Side chain swaps in a nanobody against an OmpA family protein

A small serine sat in the middle of the site, on a strand of the target, an OmpA family protein from Gammaproteobacteria. Around it lay hydrophobic side chains, glutamates and arginines, with a helix to one side. The binder was a 118-residue nanobody.

Target sequence: MLARRVLIEGHTDSVGNAQSNQRLSERRADSVRSYLTRQGISPDRLSTSGMGEARPIATNEDASGRQQNRRVEVIIENAPDRSVGGS

Starting nanobody: EVQLVESGGGLVQAGGSLRLSCAASGSISSIDNRRWYRQAPGKQRELVASIYSIGIIRYVDSVKGRFTISRDNAENTLYLQMNSLKPEDTAVYYCWDKENTIGGKKYWGQGTQVTVSS

Folding the sequences together gives this model.
């Protein structure tokens, strides 16, 4: 069985400068990559991406929504039974 | 060193379509994340779409359903098909590549102008 690849995607809320949020999201993703590499995961399996504030999952209008947006998503390649989602 | 060159920009009426291309040259063996960004006059540069080597594609909400990112790995070319264009899509569009190495470099193209008239 081939080892599955993993996408590590960093995100911020909308507070602050967009370029700073981009860099912060990259640092968040890179920190998780570093952690996983220290745990023995091959770097060849890992991709990192900073999305800045571009893809919110909750409103940025209140503290609760902003907290939800400040996140790192870890997405495992080859979720095969669910890969046939529409468009 | 990766060099990126965008093409396909131009003037189009609202509702129209354009296809942008980004040709990559140089040492691209470690590139695994490719994106389109855009910058409208007086605004900050913003993400439009991403495509990852693992096949995942991301769009910002404002273009979802209208734009399609794709790539041709044999020709090292990234595409953005833009349909149902709106005046708000007027911007300089940039392609962007990132190496998947620790401390990996990011590369930007020069940009191509897209102007959508009402």
């Amino acid at each position: 069985m081939l080892a599955r690849r993993v996408l590590i995607e960093g995100h911020t809320d909308s507070v602050g400068n967009a370029q700073s949020n981009q860099r912060l999201s990259e640092r968040r993703a890179d920190s998780v990559r570093s952690y996983l590499t220290r745990q023995g995961i091959s770097p060849d399996r890992l991709s990192t991406s900073g999305m800045g504030e571009a893809r919110p999952i909750a409103t940025n209008e209140d503290a609760s929504g902003r907290q939800q947006n400040r996140r790192v998503e870890v997405i495992i390649e080859n979720a095969p039974d669910r890969s046939v989602g529409g468009s | 060193e990766v060099q990126l060159v965008e093409s396909g920009g131009g003037l189009v009426q609202a509702g129209g379509s354009l296809r942008l291309s980004c040709a990559a040259s140089g040492s691209i063996s470690s590139i695994d994340n490719r994106r389109w960004y855009r910058q409208a006059p007086g605004k900050q540069r913003e993400l439009v779409a991403s495509i990852y080597s693992i096949g995942i594609i991301r769009y910002v909400d404002s273009v979802k359903g209208r734009f399609t990112i794709s790539r041709d790995n044999a020709e090292n070319t990234l595409y953005l098909q833009m349909n149902s264009l709106k005046p708000e899509d007027t911007a300089v569009y940039y392609c962007w590549d990132k190496e998947n190495t620790i401390g990996g470099k990011k590369y930007w193209g020069q940009g191509t102008q897209v102007t959508v008239s009402s």

Every structure and every verdict on binding here came from computation, with nothing measured. Each design was compared with the template, meaning the best design up to that point. Numbering runs sequentially along each chain and follows no antibody scheme.

Design 1. Asn33→Ser shortened a CDR1 residue that hydrogen-bonded to that central serine, the target's Ser49. Predicted affinity decreased sharply. No reliable binding pose emerged, perhaps because serine was too short to make the bond.

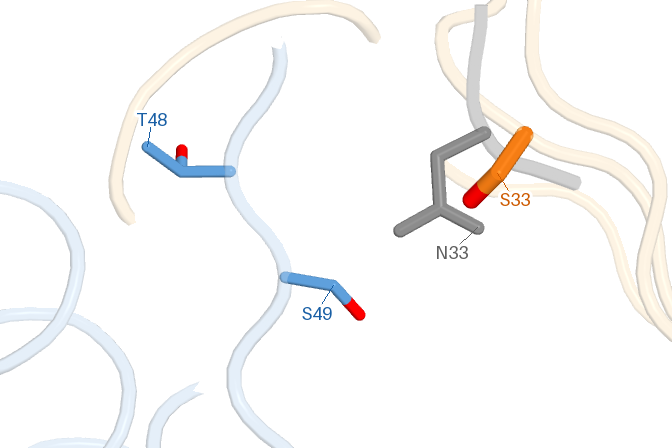
Asn33→Ser beside target Thr48 and Ser49, with the old side chain in gray, the new one in orange and target residues in blue. The close-ups each come from a single predicted structure, whose polar contacts are dashed; some don't hold up in repeat predictions, and the text doesn't count them.

Design 2. Ile54→Met changed a CDR2 residue that rested against the target's Arg5 and Glu77. This design was predicted to bind better and became the template. Methionine kept those contacts and added Val6 and Leu7, probably because its long, flexible chain could reach further along the strand.

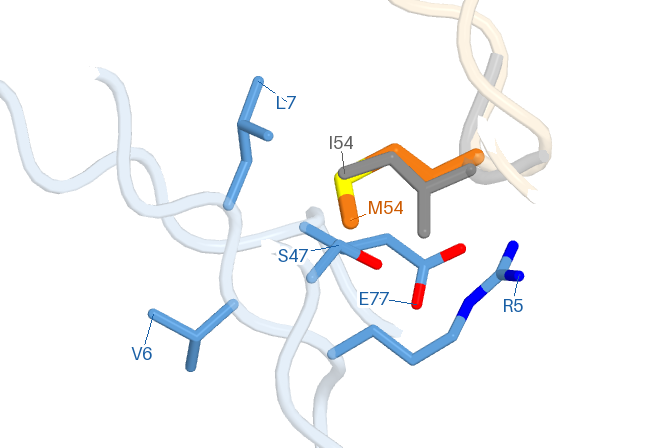
Ile54→Met with target Arg5, Val6, Leu7 and Glu77.

Design 3. Arg35→Leu replaced a CDR1 arginine that hydrogen-bonded to the target's Ser49 and the backbone of Gly50. The predicted effect was strongly negative, and the complex could not be modelled with confidence. Leucine's side chain cannot donate hydrogen bonds, which likely cost both links.

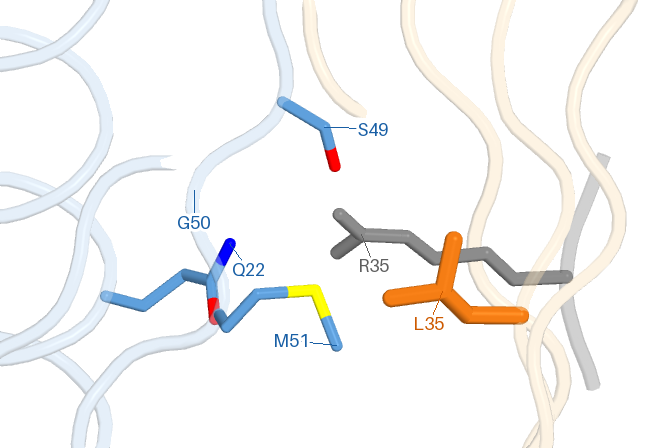
Arg35→Leu with target Gln22, Ser49, Gly50 and Met51.

Design 4. Asp32→His altered the CDR1 partner of the target's Ser47, to which it was hydrogen-bonded. It came out far behind in the prediction. Histidine still bonded to Ser47 and packed against it, but binder Ser53 lost a hydrogen bond to target Arg5, and binder Met54 left Val6. The bulkier ring may have displaced CDR2.

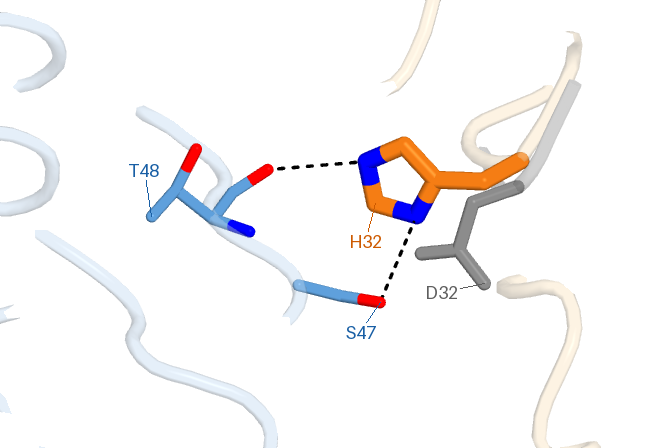
Asp32→His with target Ser47 and Thr48.

Design 5. Asn33→Glu put a longer, charged side chain in place of the asparagine bonded to target Ser49. Predicted affinity increased, and the swap joined Met54 in the template. Glutamate kept the bond, while binder Tyr52 gained contact with target Met51 and binder Lys98 bonded to the backbone of target Thr48. Binder Leu47 lost Met51, and Met54 lost Val6 and Glu77. The longer polar arm may have let the interface settle more favorably.

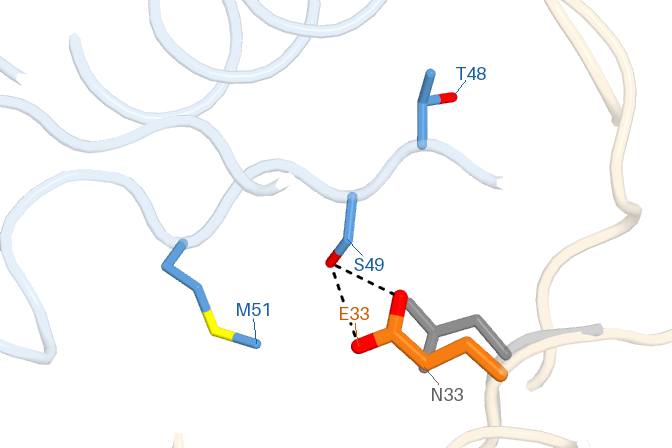
Asn33→Glu with target Thr48, Ser49 and Met51.

Design 6. Arg58→Gly removed a CDR2 side chain that formed salt bridges with the target's Glu9 and Glu73 and lay against Met51 and the like-charged Arg55. The design was predicted to bind worse. Glycine only grazed Arg55, and a new contact between binder Leu47 and Arg55 apparently could not make up for the salt bridges.

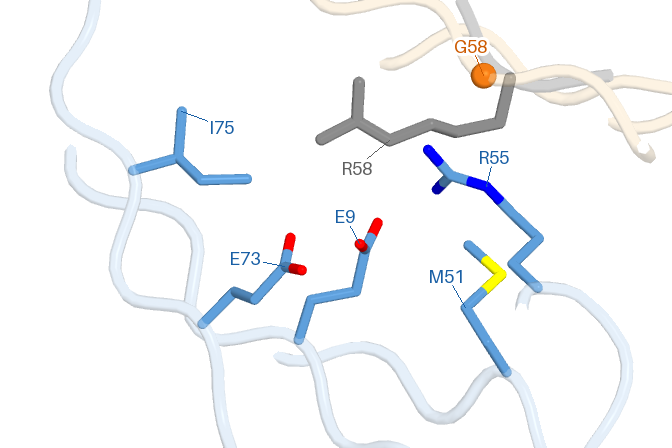
Arg58→Gly with target Glu9, Met51, Arg55 and Glu73.

Design 7. Met54→Leu put a branched side chain where methionine lay on the target's Arg5 and Leu7. The predicted effect was negative. Leucine touched Arg5 and Glu77 but missed Leu7, as isoleucine had, suggesting that hydrophobicity without reach was not enough.

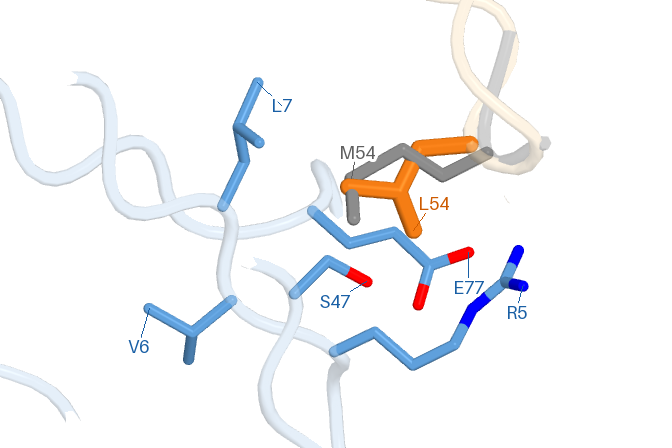
Met54→Leu with target Arg5, Leu7 and Glu77.

Design 8. Met54→Gln tried a polar side chain of similar length against target Arg5 and Leu7. Predicted affinity decreased steeply. Glutamine touched Arg5 and Glu77 instead, and CDR2 loosened: Ile56 left target Ile75, Arg58 lost Glu73, and Tyr59 lost its backbone hydrogen bond to Arg55. An amide was probably a poor match for Leu7.

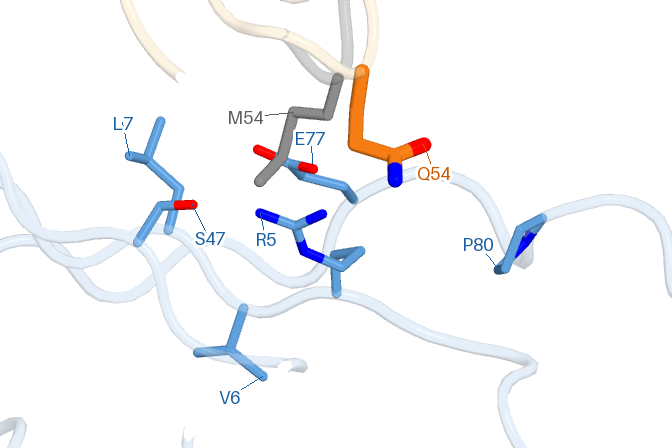
Met54→Gln with target Arg5, Leu7 and Glu77.

Design 9. Met54→Glu brought a negative charge to the same contact with target Arg5 and Leu7. It was predicted to bind much worse, with no dependable pose. Any attraction to Arg5 was likely outweighed by placing a carboxylate near Leu7 and Glu77.

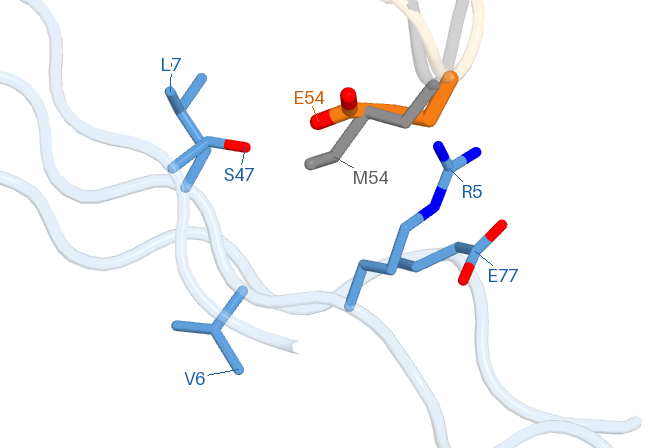
Met54→Glu laid onto the template's pose, with target Arg5, Leu7 and Glu77.

Design 10. Tyr59→Asn changed a CDR2 residue whose backbone hydrogen-bonded to target Arg55. In the prediction it came out behind. That bond survived, although binder Lys98 lost its bond to target Thr48 and binder Lys64 moved away from Arg55. The local contacts did not explain the result.

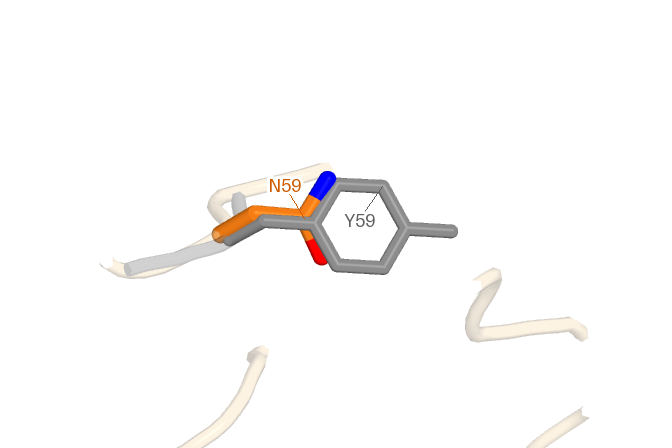
Tyr59→Asn, with no target residue close enough to be drawn.

Design 11. Arg58→Asn offered a neutral amide in place of the salt bridges to target Glu9 and Glu73. Predicted affinity decreased. Asparagine hydrogen-bonded to Glu9 and Arg55 and packed against the latter, but it seemingly lacked the length and charge to hold both glutamates.

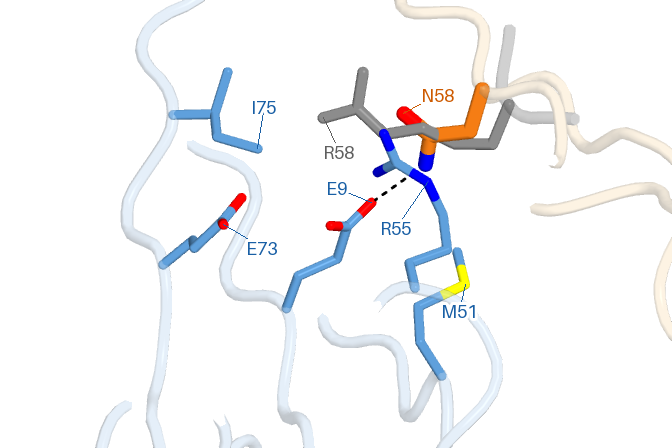
Arg58→Asn with target Glu9, Arg55 and Glu73.

Design 12. Arg58→Asp reversed the charge that paired with target Glu9 and Glu73 and sat near Arg55. The predicted effect was heavily negative. Aspartate formed salt bridges with Arg55 and Arg82, and binder Asp32 formed one with Arg5. However, the new carboxylate sat close to Glu9, and binder Tyr59 lost its bond to Arg55. The glutamates appeared to decide which charge suited this spot.

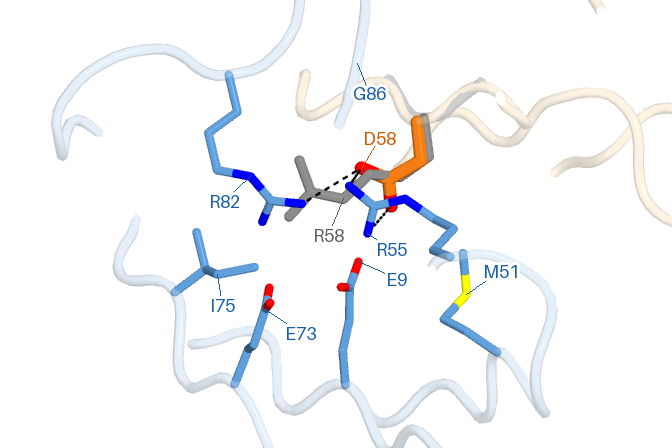
Arg58→Asp with target Glu9, Arg55, Glu73 and Arg82.

Design 13. Arg58→Val placed a small hydrophobic residue where arginine bridged target Glu9 and Glu73. This design fell far behind in the prediction. The nanobody took a different pose, with valine against target Val74 and Ile76, presumably because a nonpolar group had little to offer the acidic patch.

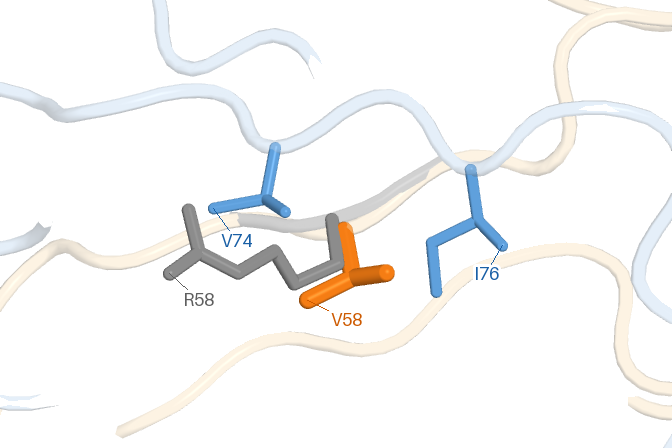
Arg58→Val with the old binder laid onto the new pose, showing target Val74 and Ile76.

Design 14. Tyr52→Ile replaced a CDR2 ring that covered the target's Leu7, Ser49 and Met51 and hydrogen-bonded to Glu9 and Ser49. It was predicted to bind worse. Isoleucine still touched Leu7 and Ser49 but made neither hydrogen bond. Binder Arg58 also lost Glu73 and Tyr59 lost Arg55, so the tyrosine may have helped position its neighbors.

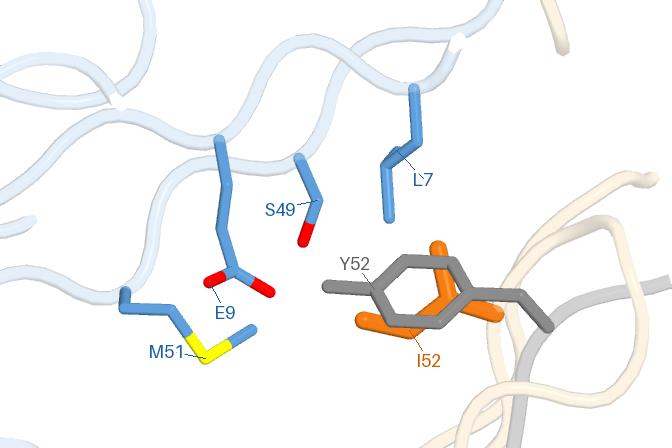
Tyr52→Ile with target Leu7, Glu9, Ser49 and Met51.

Design 15. Glu33→Met exchanged the carboxylate bonded to target Ser49 for a nonpolar chain of similar length. Predicted affinity decreased greatly. Methionine merely rested on Ser49, while binder Tyr52 lost Met51 and Tyr59 lost Arg55. Taken with the serine result, this suggested that the position needed both reach and a good hydrogen-bonding group.

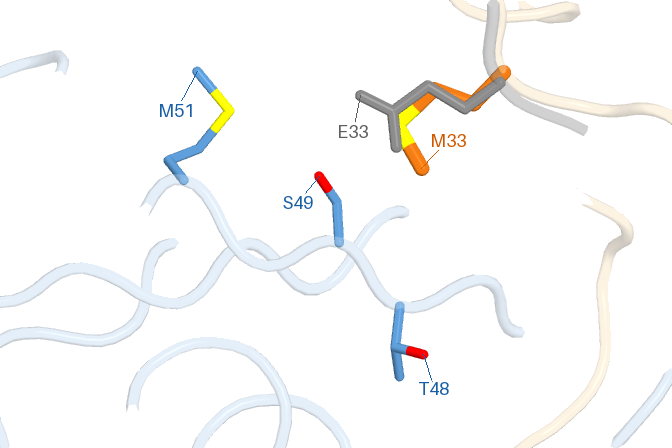
Glu33→Met with target Thr48, Ser49 and Met51.

Design 16. Lys106→Asn changed a CDR3 lysine that formed a salt bridge with Glu26 on the target's helix. The predicted effect was negative. Asparagine made no lasting contact. Binder Asn100 traded its bond to Arg33 for one to Ser47, and Ile102 left Asp30, so the salt bridge had probably helped hold CDR3 against the helix.

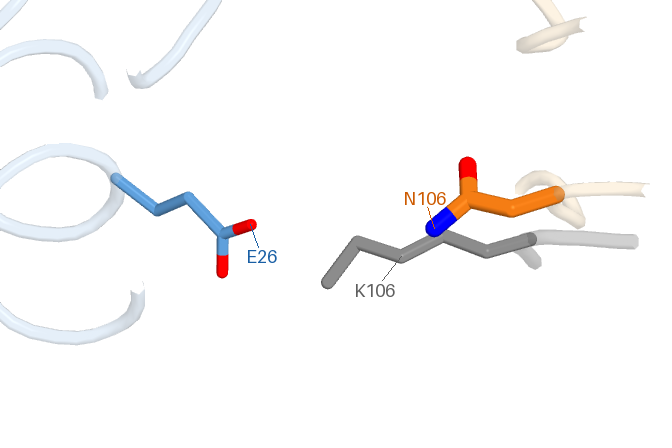
Lys106→Asn with target Glu26.

Design 17. Thr101→Ser trimmed a methyl group from a CDR3 residue that only brushed target Arg33. Predicted affinity was essentially unchanged, and the template kept threonine. Serine brushed Arg33 too, so the methyl likely contributed little.

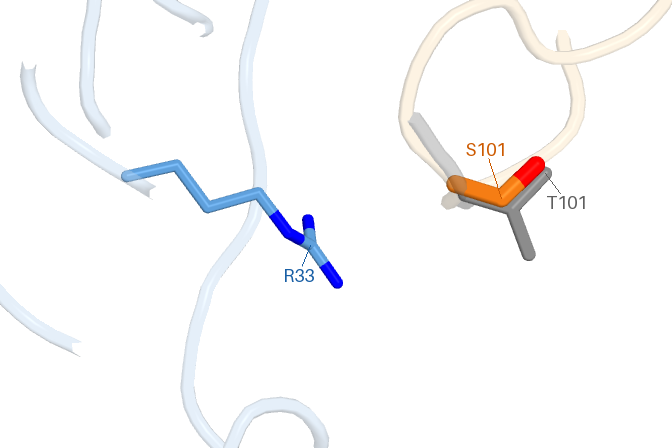
Thr101→Ser with target Arg33.

Design 18. Tyr52→Gly deleted the side chain that packed on target Leu7, Ser49 and Met51 and bonded to Glu9 and Ser49. The design came out behind in the prediction. Glycine made no stable contact, and the links from Arg58 to target Glu73 and from Tyr59 to target Arg55 went again. Binder Ser53 reached Ser47 and Met54 reached Ile75 and Glu77, which may have softened the loss.

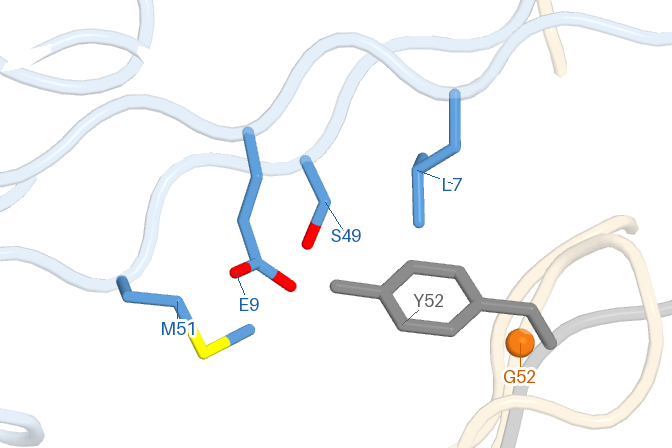
Tyr52→Gly with target Leu7, Glu9, Ser49 and Met51.

Design 19. Arg58→Leu substituted a medium-sized hydrophobic residue for the partner of target Glu9 and Glu73. The nanobody was predicted to bind far worse. As with valine, the pose changed and the new residue lay on target Val74 and Ile76, again suggesting that the acidic patch did not suit a nonpolar side chain.

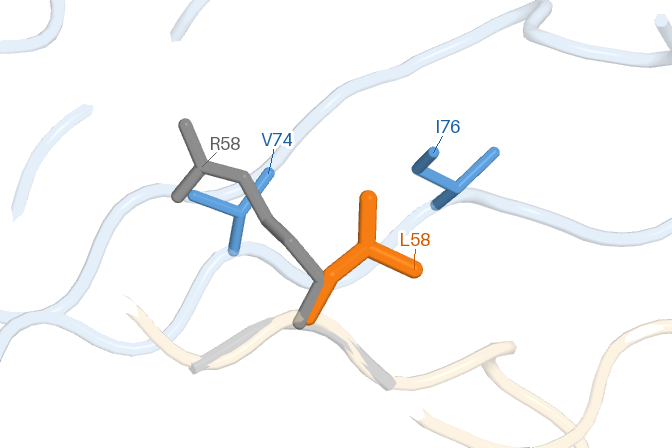
Arg58→Leu with the old binder laid onto the new pose, showing target Val74 and Ile76.

The best design overall was design 5, carrying Asn33→Glu + Ile54→Met. Its interface was modelled with confidence, and it was predicted to bind far better than the starting nanobody.

Final sequence: EVQLVESGGGLVQAGGSLRLSCAASGSISSIDERRWYRQAPGKQRELVASIYSMGIIRYVDSVKGRFTISRDNAENTLYLQMNSLKPEDTAVYYCWDKENTIGGKKYWGQGTQVTVSS

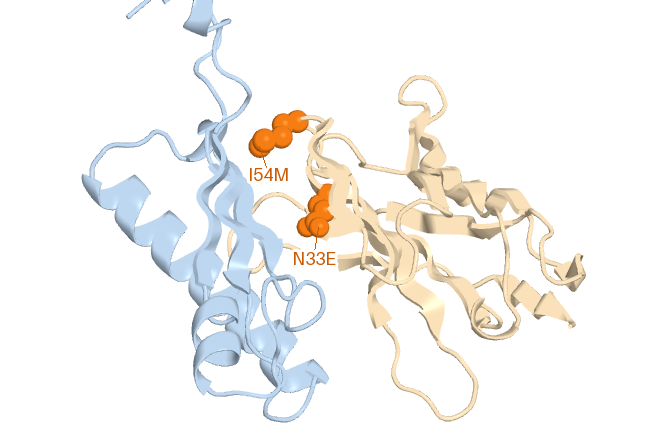
The whole final complex, with the target in pale blue, the binder in pale orange and the side chains that differ from the start as orange spheres.

The predictions favored a binder that surrounded target Ser49 with polar groups long enough to reach it: Glu33, Arg35 and Tyr52, whose ring also covered Leu7 and Met51. Beside them, they favored Asp32 over histidine at target Ser47, and a flexible, unbranched, nonpolar Met54 over target Arg5 and Leu7. Long, positive side chains suited the target's glutamates, with Arg58 facing Glu9 and Glu73 and Lys106 facing Glu26. Tyr59 was worth keeping for unclear reasons, while position 101 accepted serine.

The swaps to avoid, by these predictions, were a short or nonpolar residue at 33, leucine at 35, a smaller residue at 52, a branched or polar one at 54, and loss of the positive charge at 58 or 106. At 58, acidic and hydrophobic replacements carried the largest predicted cost, even when they made new contacts of their own.